Designing an antibody Fv against the Doc toxin

The target is the death on curing protein (Doc toxin) from Actinomycetes: MTYLIVLGGDAEDDIVGILEWSVNHFGSSVRDGYLALIEAVLARIADDPELPGSRDRDDLGLGLRTVHLRTGRDEVSPAVRRIANPRHFVVYRQVDEVIEVVRLLHDAMHIPARRILE

The starting Fv, numbered sequentially along its heavy (H:) and light (L:) chains, is: VH: QVQLVQSGAEVKKPGASVKVSCKASGYTFLYYYINWVRQAPRQGLEWMGMIEAGYGNTRYAQKFKDRVTMTRDTSTSTVYMELSSLRSEDTAVYYCARADDFIGLHAGMDYWGQGTLVTVSS VL: DIVMTQTPLSLSVTPGQPASISCRSSESLLDEDDFNLLYWYLHKPGQPPQLLIYLVSKRASGVPDRFSGSGSGTDFTLKISRVEAEDVGVYYCMQNLQPPHTFGGGTKVEIK

Computed backbone of the complex, before any changes:
């Protein structure tokens, strides 16, 4: 079963910020590579919300899961710039037949669970 | 405004240790590496090592591996570099410098501390 | 370790004239993502080093467009199209491909 992915407003803002950083510092090929990586990981979440490398993160908020973007590196077309060492988690939860993407967070970030859901 | 503010100059005898601090402000400390680079009198720049502010992982140049320790305190956004068993050739200005790692690529060391002179003399 | 060799060791330049600095690495600086991990720094008297150019040719924030970088693999060049008084200092290339990250020996730029 393939689930519908819905990006929350904060997740959209996170993605825009990541992509703007990428193009401003490294150029459009890097931005396009990072975008393709995000899309590949989102597609894997849609196919299996409990994919290998994902974690149950009720400590961050009830029903939340995370998966690191590194898990999708081999799912990106070789025609697109590879991002060898990505630094972001996807934070998501399943609501009925929909996967809500809540945030994309830097893997060094320490955020209290209360602040993620609010 | 990004700032890296280092501790003051030090005078040490051979065999002693020195610990230099580097306090970061004006950016998200956890996203960046802090590098340490030194310059001895009339010499070029020499990379000593780096520390990942978020996880505390370190990488040291082999030349210094047995004598250098880099640590950080995330609550004060401060990095420390300690160099032990000092010799006269360790007389140098020591710089801390941040490097971004926001997307796993490095745009280089974009902001540097003011430098800390360490003088080793008998 | 990757050895970085700069030439010349020093330049004396008439204001407004161009300058060119060469950097050669002992190994290719091309990474697995096809970036050349070559950086240029300027160390002005009385100041800490500052980043000029990253990834061969990208100017750091606030760096004037008279600075340009080029090259690939093992051979890299920094050019200053019109040298100004504030450009005086020692220029270093640096590789970030593998630790220890190494600098070139430096090129001192002075005004005649």
């Amino acid at each position: 079963m393939t689930y519908l992915i819905v990006l929350g407003g904060d997740a959209e803002d996170d993605i825009v910020g990541i992509l703007e950083w990428s193009v401003n510092h490294f150029g459009s090929s890097v931005r396009d590579g990072y975008l393709a990586l995000i899309e590949a990981v989102l597609a894997r979440i849609a196919d299996d919300p409990e994919l290998p490398g994902s974690r149950d993160r009720d400590d961050l908020g009830l029903g939340l899961r995370t998966v690191h973007l590194r898990t999708g590196r081999d799912e990106v077309s070789p025609a697109v710039r590879r991002i060898a060492n990505p630094r972001h988690f996807v934070v998501y939860r399943q609501v009925d037949e929909v996967i809500e993407v809540v945030r994309l967070l830097h893997d060094a970030m320490h955020i209290p669970a209360r602040r993620i859901l609010e | 405004q990004v700032q890296l503010v280092q501790s003051g100059a030090e005078v040490k005898k051979p065999g002693a240790s020195v610990k230099v601090s580097c306090k970061a402000s004006g950016y998200t400390f956890l996203y960046y590496y802090i590098n340490w680079v030194r310059q001895a009198p009339r010499q070029g720049l020499e990379w000593m090592g780096m520390i990942e502010a978020g996880y505390g992982n370190t990488r040291y140049a082999q030349k210094f591996k047995d004598r250098v320790t880099m640590t950080r305190d995330t609550s004060t956004s401060t990095v420390y570099m300690e160099l032990s068993s000092l010799r006269s050739e360790d007389t140098a200005v020591y710089y801390c410098a941040r490097a971004d790692d926001f997307i796993g690529l490095h745009a280089g060391m974009d902001y540097w501390g003011q430098g800390t002179l360490v003088t080793v003399s008998s | 370790d990757i050895v970085m060799t700069q030439t010349p060791l020093s330049l004396s330049v008439t204001p407004g004239q161009p300058a060119s600095i060469s950097c050669r690495s002992s190994e290719s600086l091309l990474d697995e993502d096809d970036f050349n991990l070559l950086y240029w720094y300027l160390h002005k008297p009385g100041q800490p080093p500052q980043l000029l150019i990253y990834l061969v040719s990208k100017r750091a924030s606030g760096v004037p467009d008279r600075f340009s970088g080029s090259g690939s693999g093992t051979d890299f060049t920094l050019k200053i199209s019109r040298v100004e008084a504030e450009d005086v200092g020692v220029y270093y290339c640096m590789q970030n491909l593998q630790p220890p990250h190494t600098f070139g020996g430096g090129t001192k730029v002075e005004i005649k």

Nothing here is measured: all structures and binding effects are computational predictions.

1. Is binding worse with leucine in place of H:Phe102 and tryptophan in place of L:Phe35? In the starting design, H:Phe102 touches target Ile18, Trp21, His88 and His106, and L:Phe35 touches target Val30 and Arg81. Yes, it is predicted to be worse, so the start remains the running best. The variant cannot be placed reliably, leaving no contacts to explain the loss.

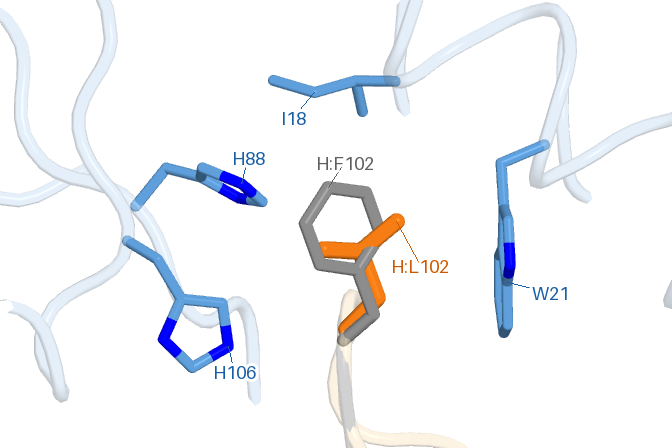
Leucine (orange) in place of H:Phe102 (gray), with target Ile18, Trp21, His88 and His106 (blue). Here and below, any dashes link polar atoms that lie close in one sampled model; a bond that most other predictions lack is treated as absent in the text.

2. How would tyrosine in place of H:Phe102 and asparagine in place of L:Asp33 change the interaction? The phenylalanine sits among target Ile18, Trp21, His88 and His106; the aspartate touches target Ala84 and hydrogen-bonds through its backbone to target Arg81. They are predicted to strengthen it, and both are carried forward. The old contacts largely persist, and new hydrogen bonds join the H:Tyr102 backbone to target His106, L:Asn33 to the target Ala84 backbone, and L:Glu32 to target Asn85. These may explain the gain, though neither substitution is tested alone.

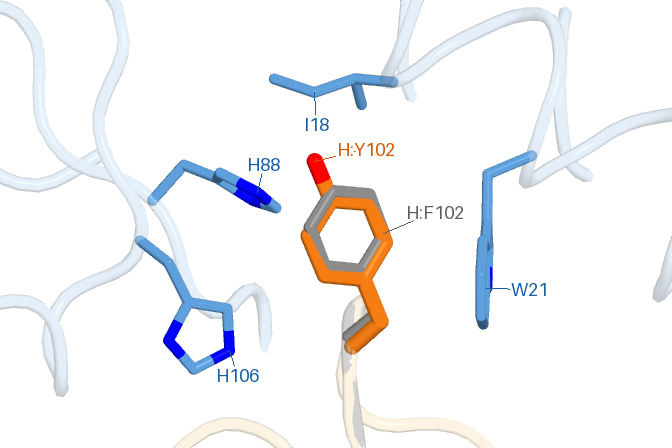
Tyrosine in place of H:Phe102, with target Ile18, Trp21, His88 and His106.

3. What is the impact of glutamate in place of L:Phe35 and histidine in place of L:Tyr54? The phenylalanine meets target Val30 and Arg81; the framework tyrosine rests against target His25 and Phe26, hydrogen-bonding to the former's backbone. Negative, the prediction says. L:Glu35 forms a salt bridge with target Arg81 but leaves Val30, while L:His54 only grazes target His25. H:Asp100 gains contacts as L:Glu32 and L:Asn33 lose some. The new interactions apparently cannot repay the lost aromatic packing and hydrogen bonds.

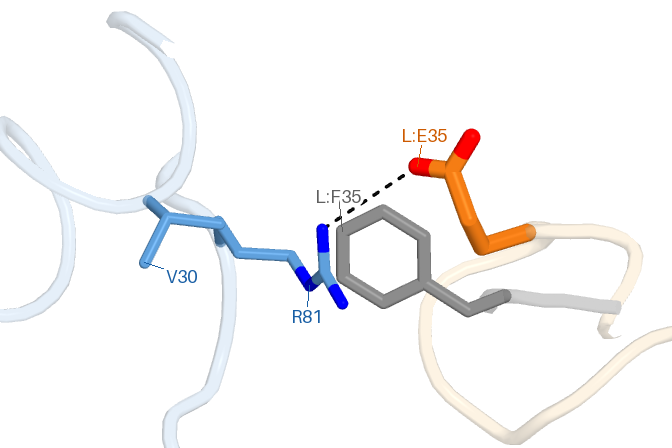
Glutamate in place of L:Phe35, with target Val30 and Arg81.

4. Do arginine in place of H:Tyr102 and tyrosine in place of H:His106 rate as positive, negative or null for affinity? Within CDR-H3, H:Tyr102 contacts target Ile18, Trp21, His88 and His106, while H:His106 just brushes target Phe26. Strongly negative, by prediction. No dependable complex emerges, but a flexible, charged arginine plausibly suits this ring-lined site poorly.

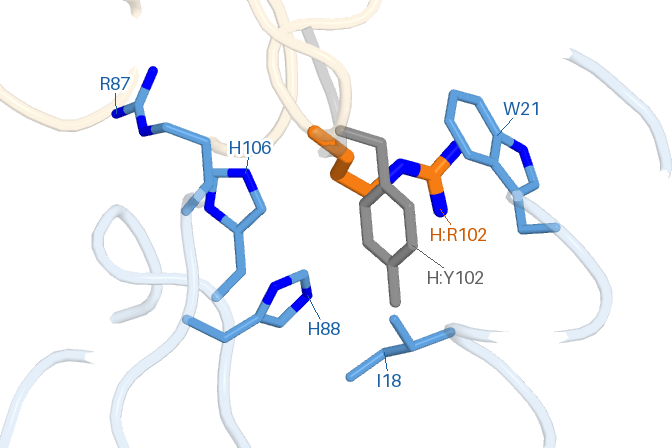
Arginine in place of H:Tyr102, with target Ile18, Trp21, Arg87, His88 and His106.

5. Do phenylalanine in place of H:Tyr102 and lysine in place of H:His106 leave binding better or worse? Again, the tyrosine occupies the site around target Trp21, and the histidine skims target Phe26. Neither; predicted binding is about equal, and the running best stays. H:Phe102 keeps the packing and the backbone hydrogen bond, and the lysine is as peripheral as the histidine. The ring probably matters more than its hydroxyl.

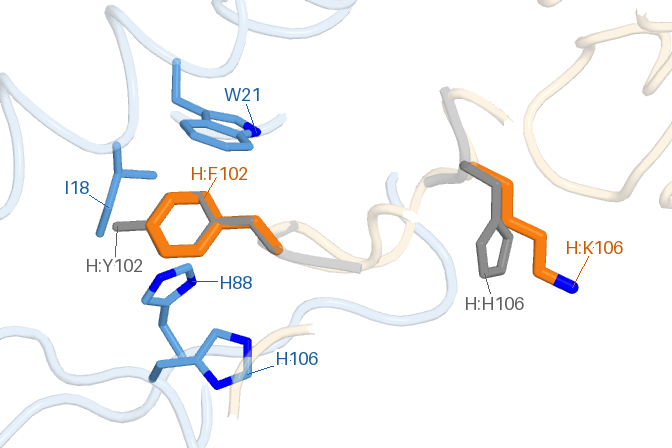
Phenylalanine in place of H:Tyr102 and lysine in place of H:His106, with target Ile18, Trp21, His88 and His106.

6. Is a variant with aspartate in place of H:Tyr55 and serine in place of H:Leu105 worse than the running best? The CDR-H2 tyrosine lies against target Asp107 and Ala108, hydrogen-bonding to the former; the leucine covers target Phe26 and Val30. Yes, it is predicted to be far worse, with no trustworthy placement. Repulsion from target Asp107 and lost hydrophobic contact are both plausible causes.

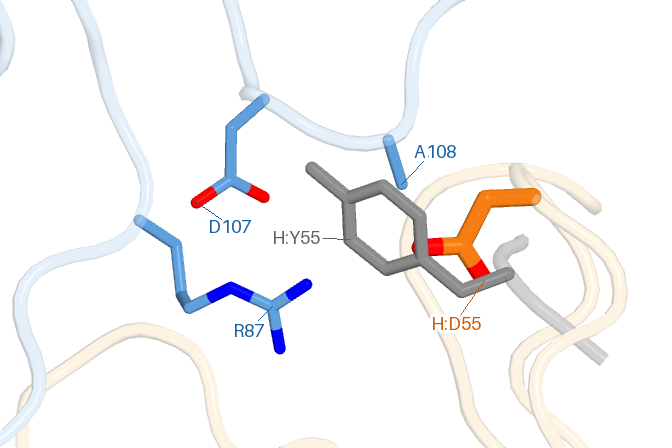
Aspartate in place of H:Tyr55, with target Arg87, Asp107 and Ala108.

7. How would glycine in place of H:Ile103 and arginine in place of L:Phe35 change the interaction? The isoleucine nestles against target Ser22, Phe26 and Tyr34, the phenylalanine against target Val30 and Arg81. They are expected to weaken it greatly. The new contacts are uncertain, but glycine may leave a cavity and loosen CDR-H3, while arginine may repel target Arg81.

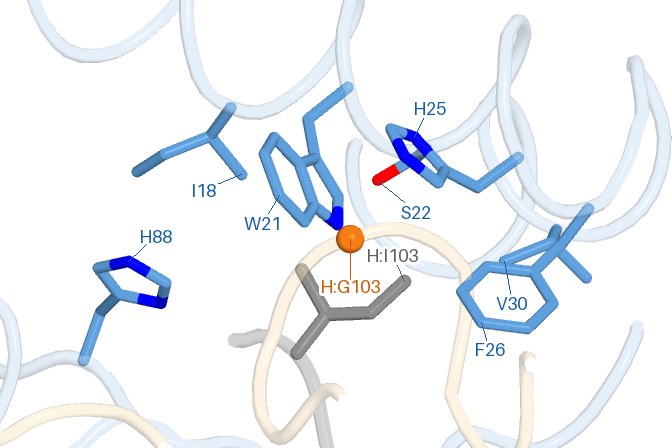
Glycine in place of H:Ile103, laid onto the earlier design's pose, with target residues including Trp21, Ser22 and Phe26.

8. How would you describe the impact of aspartate in place of L:Asn33 and alanine in place of L:Pro99? The asparagine hydrogen-bonds with target Arg81 and Ala84; the CDR-L3 proline has no lasting target contact. Very negative, as computed, and the complex is left unresolved. Aspartate cannot donate a side-chain hydrogen bond to a backbone carbonyl, and proline may hold its loop in shape, so either could be responsible.

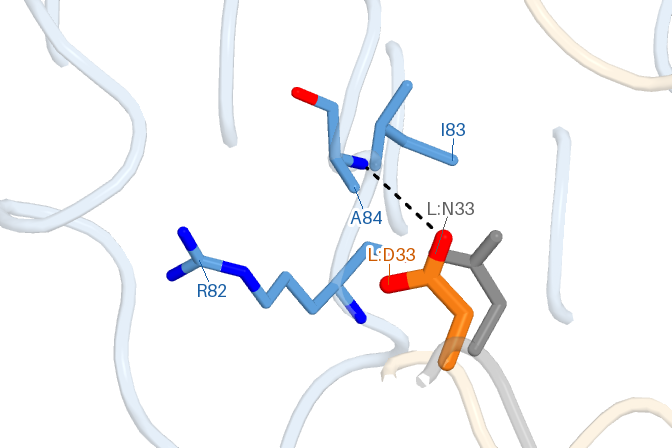
Aspartate in place of L:Asn33, with target Arg82, Ile83 and Ala84.

9. Are tryptophan in place of H:Glu52 and glutamine in place of L:Phe35 positive, negative or null for affinity? The glutamate forms a salt bridge with target Arg87, and the phenylalanine leans on target Val30 and Arg81. Heavily negative, the prediction suggests. No reliable arrangement is found, but trading a charge pair for bulk while removing an aromatic contact is probably costly.

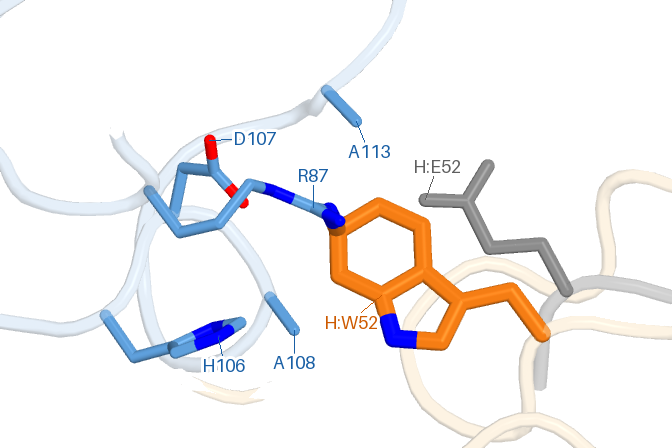
Tryptophan in place of H:Glu52, with target Arg87, His106, Asp107, Ala108 and Ala113.

10. Is binding better or worse with isoleucine in place of H:Leu105 and lysine in place of H:His106? The leucine contacts target Phe26 and Val30, while the histidine scarcely reaches target Phe26. Better, by prediction, and both join the running best. H:Ile105 keeps the same partners, and H:Lys106 has no persistent contact. The branched isoleucine may fit more snugly, but the contacts do not explain the gain.

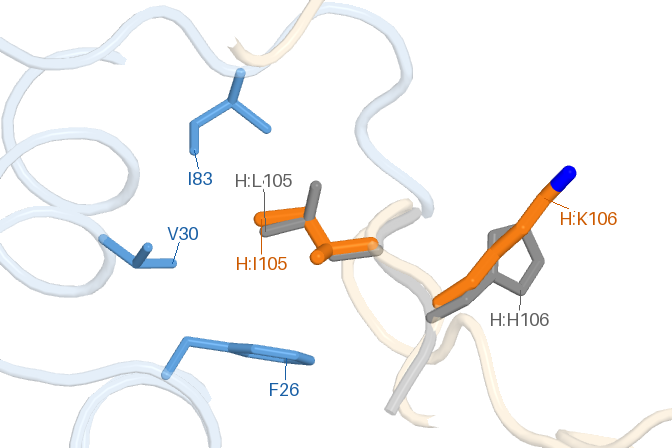
Isoleucine in place of H:Leu105 and lysine in place of H:His106, with target Phe26, Val30 and Ile83.

11. Is a variant with aspartate in place of L:Glu32 and tryptophan in place of L:Phe35 worse than the running best? In CDR-L1, the glutamate touches target Ala84 and hydrogen-bonds to target Asn85; the phenylalanine meets target Val30 and Arg81. Yes, modelled binding is worse. Tryptophan keeps those partners, but aspartate loses steady contact, probably because it is too short.

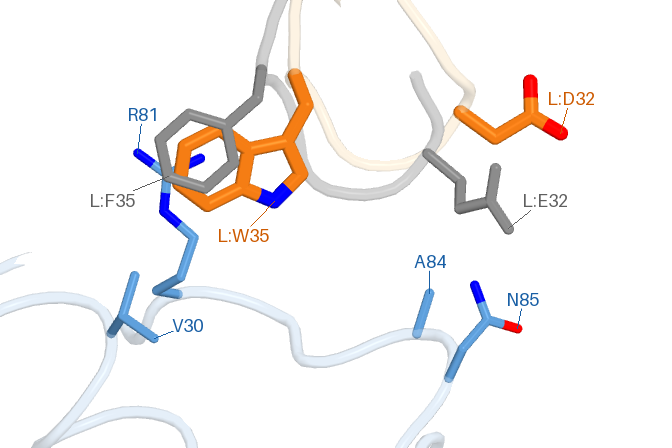
Aspartate in place of L:Glu32 and tryptophan in place of L:Phe35, with target Val30, Arg81, Ala84 and Asn85.

12. How would alanine in place of H:Gly54 and serine in place of H:Asp100 change the interaction? The glycine lightly brushes target Ala108 and Ile111, and the aspartate rests on target Trp21. They are predicted to strengthen it, and both are kept. H:Ala54 settles against target Ala108, while H:Ser100 only grazes target Trp21. The added methyl may fill a gap, or removing a charge may make burial easier.

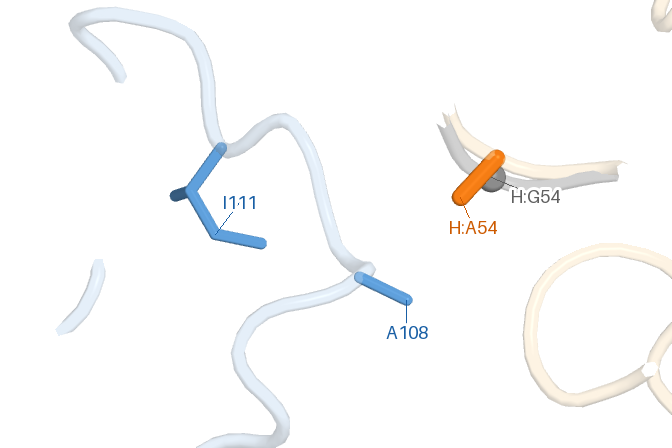
Alanine in place of H:Gly54, with target Ala108 and Ile111.

13. What impact do phenylalanine in place of H:Tyr55 and arginine in place of L:Phe35 have? The tyrosine now touches target Ala108 and His110 and hydrogen-bonds to the target Asp107 backbone; L:Phe35 still meets target Val30 and Arg81. A large negative one is predicted, with no credible structure. The missing hydroxyl may matter, as may a positive charge beside target Arg81.

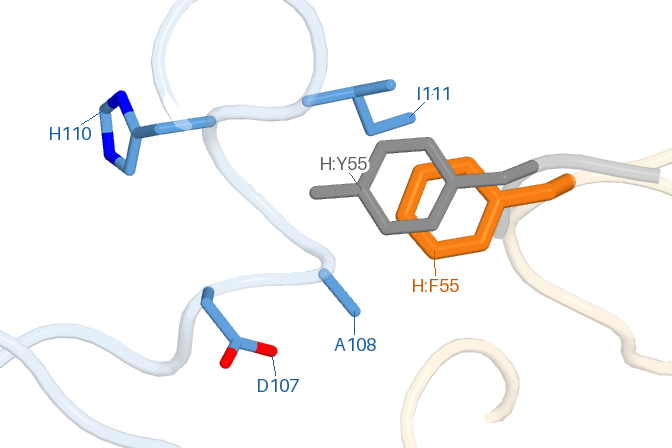
Phenylalanine in place of H:Tyr55, with target Asp107, Ala108, His110 and Ile111.

14. How do proline in place of H:Tyr102 and alanine in place of H:Ile103 rate for affinity? The tyrosine contacts target Trp21, His88 and His106, hydrogen-bonding to both histidines; the isoleucine touches target Trp21, Ser22, Phe26 and Tyr34. Strongly negative, as modelled, and the binder's position is uncertain. Both smaller side chains probably surrender central packing, and proline may also distort the loop.

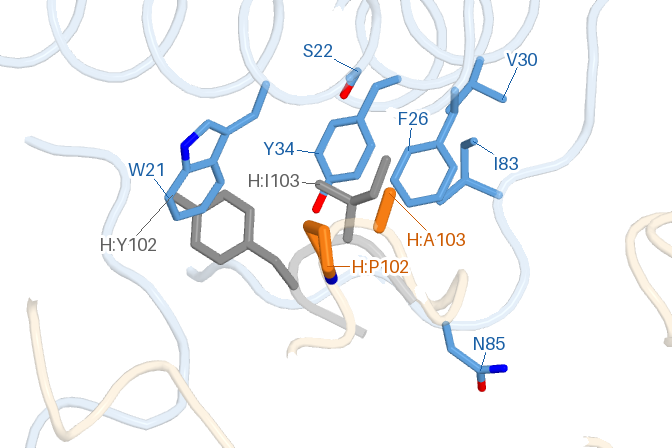
Proline in place of H:Tyr102 and alanine in place of H:Ile103, with target residues including Trp21, Ser22, Phe26 and Tyr34.

The overall best is the design from trial 12, carrying H:Ala54, H:Ser100, H:Tyr102, H:Ile105, H:Lys106 and L:Asn33. It is predicted to bind far better than the start, with moderate confidence in its modelled interface. Its sequence is: VH: QVQLVQSGAEVKKPGASVKVSCKASGYTFLYYYINWVRQAPRQGLEWMGMIEAAYGNTRYAQKFKDRVTMTRDTSTSTVYMELSSLRSEDTAVYYCARASDYIGIKAGMDYWGQGTLVTVSS VL: DIVMTQTPLSLSVTPGQPASISCRSSESLLDENDFNLLYWYLHKPGQPPQLLIYLVSKRASGVPDRFSGSGSGTDFTLKISRVEAEDVGVYYCMQNLQPPHTFGGGTKVEIK

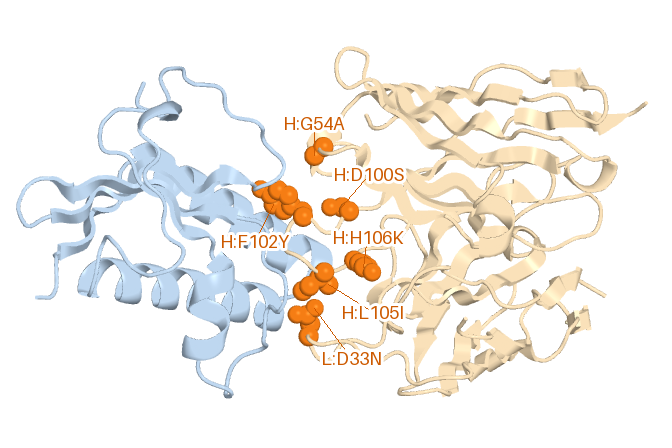
The final complex, with the target pale blue, the binder pale orange and side chains that differ from the start as orange spheres.

The predictions favor a hydrophobic CDR-H3: tyrosine or phenylalanine at H:102 against target Trp21, His88 and His106, with isoleucines at H:103 and H:105 around target Phe26. Nearby, the favored design pairs H:Glu52 and H:Asp101 with target Arg87, and sets the small H:Ala54 and hydrogen-bonding H:Tyr55 along the target loop bearing Asp107 and Ala108. In the light chain, the predictions favor glutamate's reach at L:32, asparagine's hydrogen-bond donor at L:33, phenylalanine at L:35 against target Val30 and Arg81, and tyrosine at L:54 against target His25 and Phe26.

They argue against shrinking the CDR-H3 hydrophobic side chains, replacing interface rings with charged residues, breaking the H:Glu52 salt bridge, or placing like charges beside target Arg81 and Asp107. Because every trial pairs substitutions, each single-position preference remains an inference.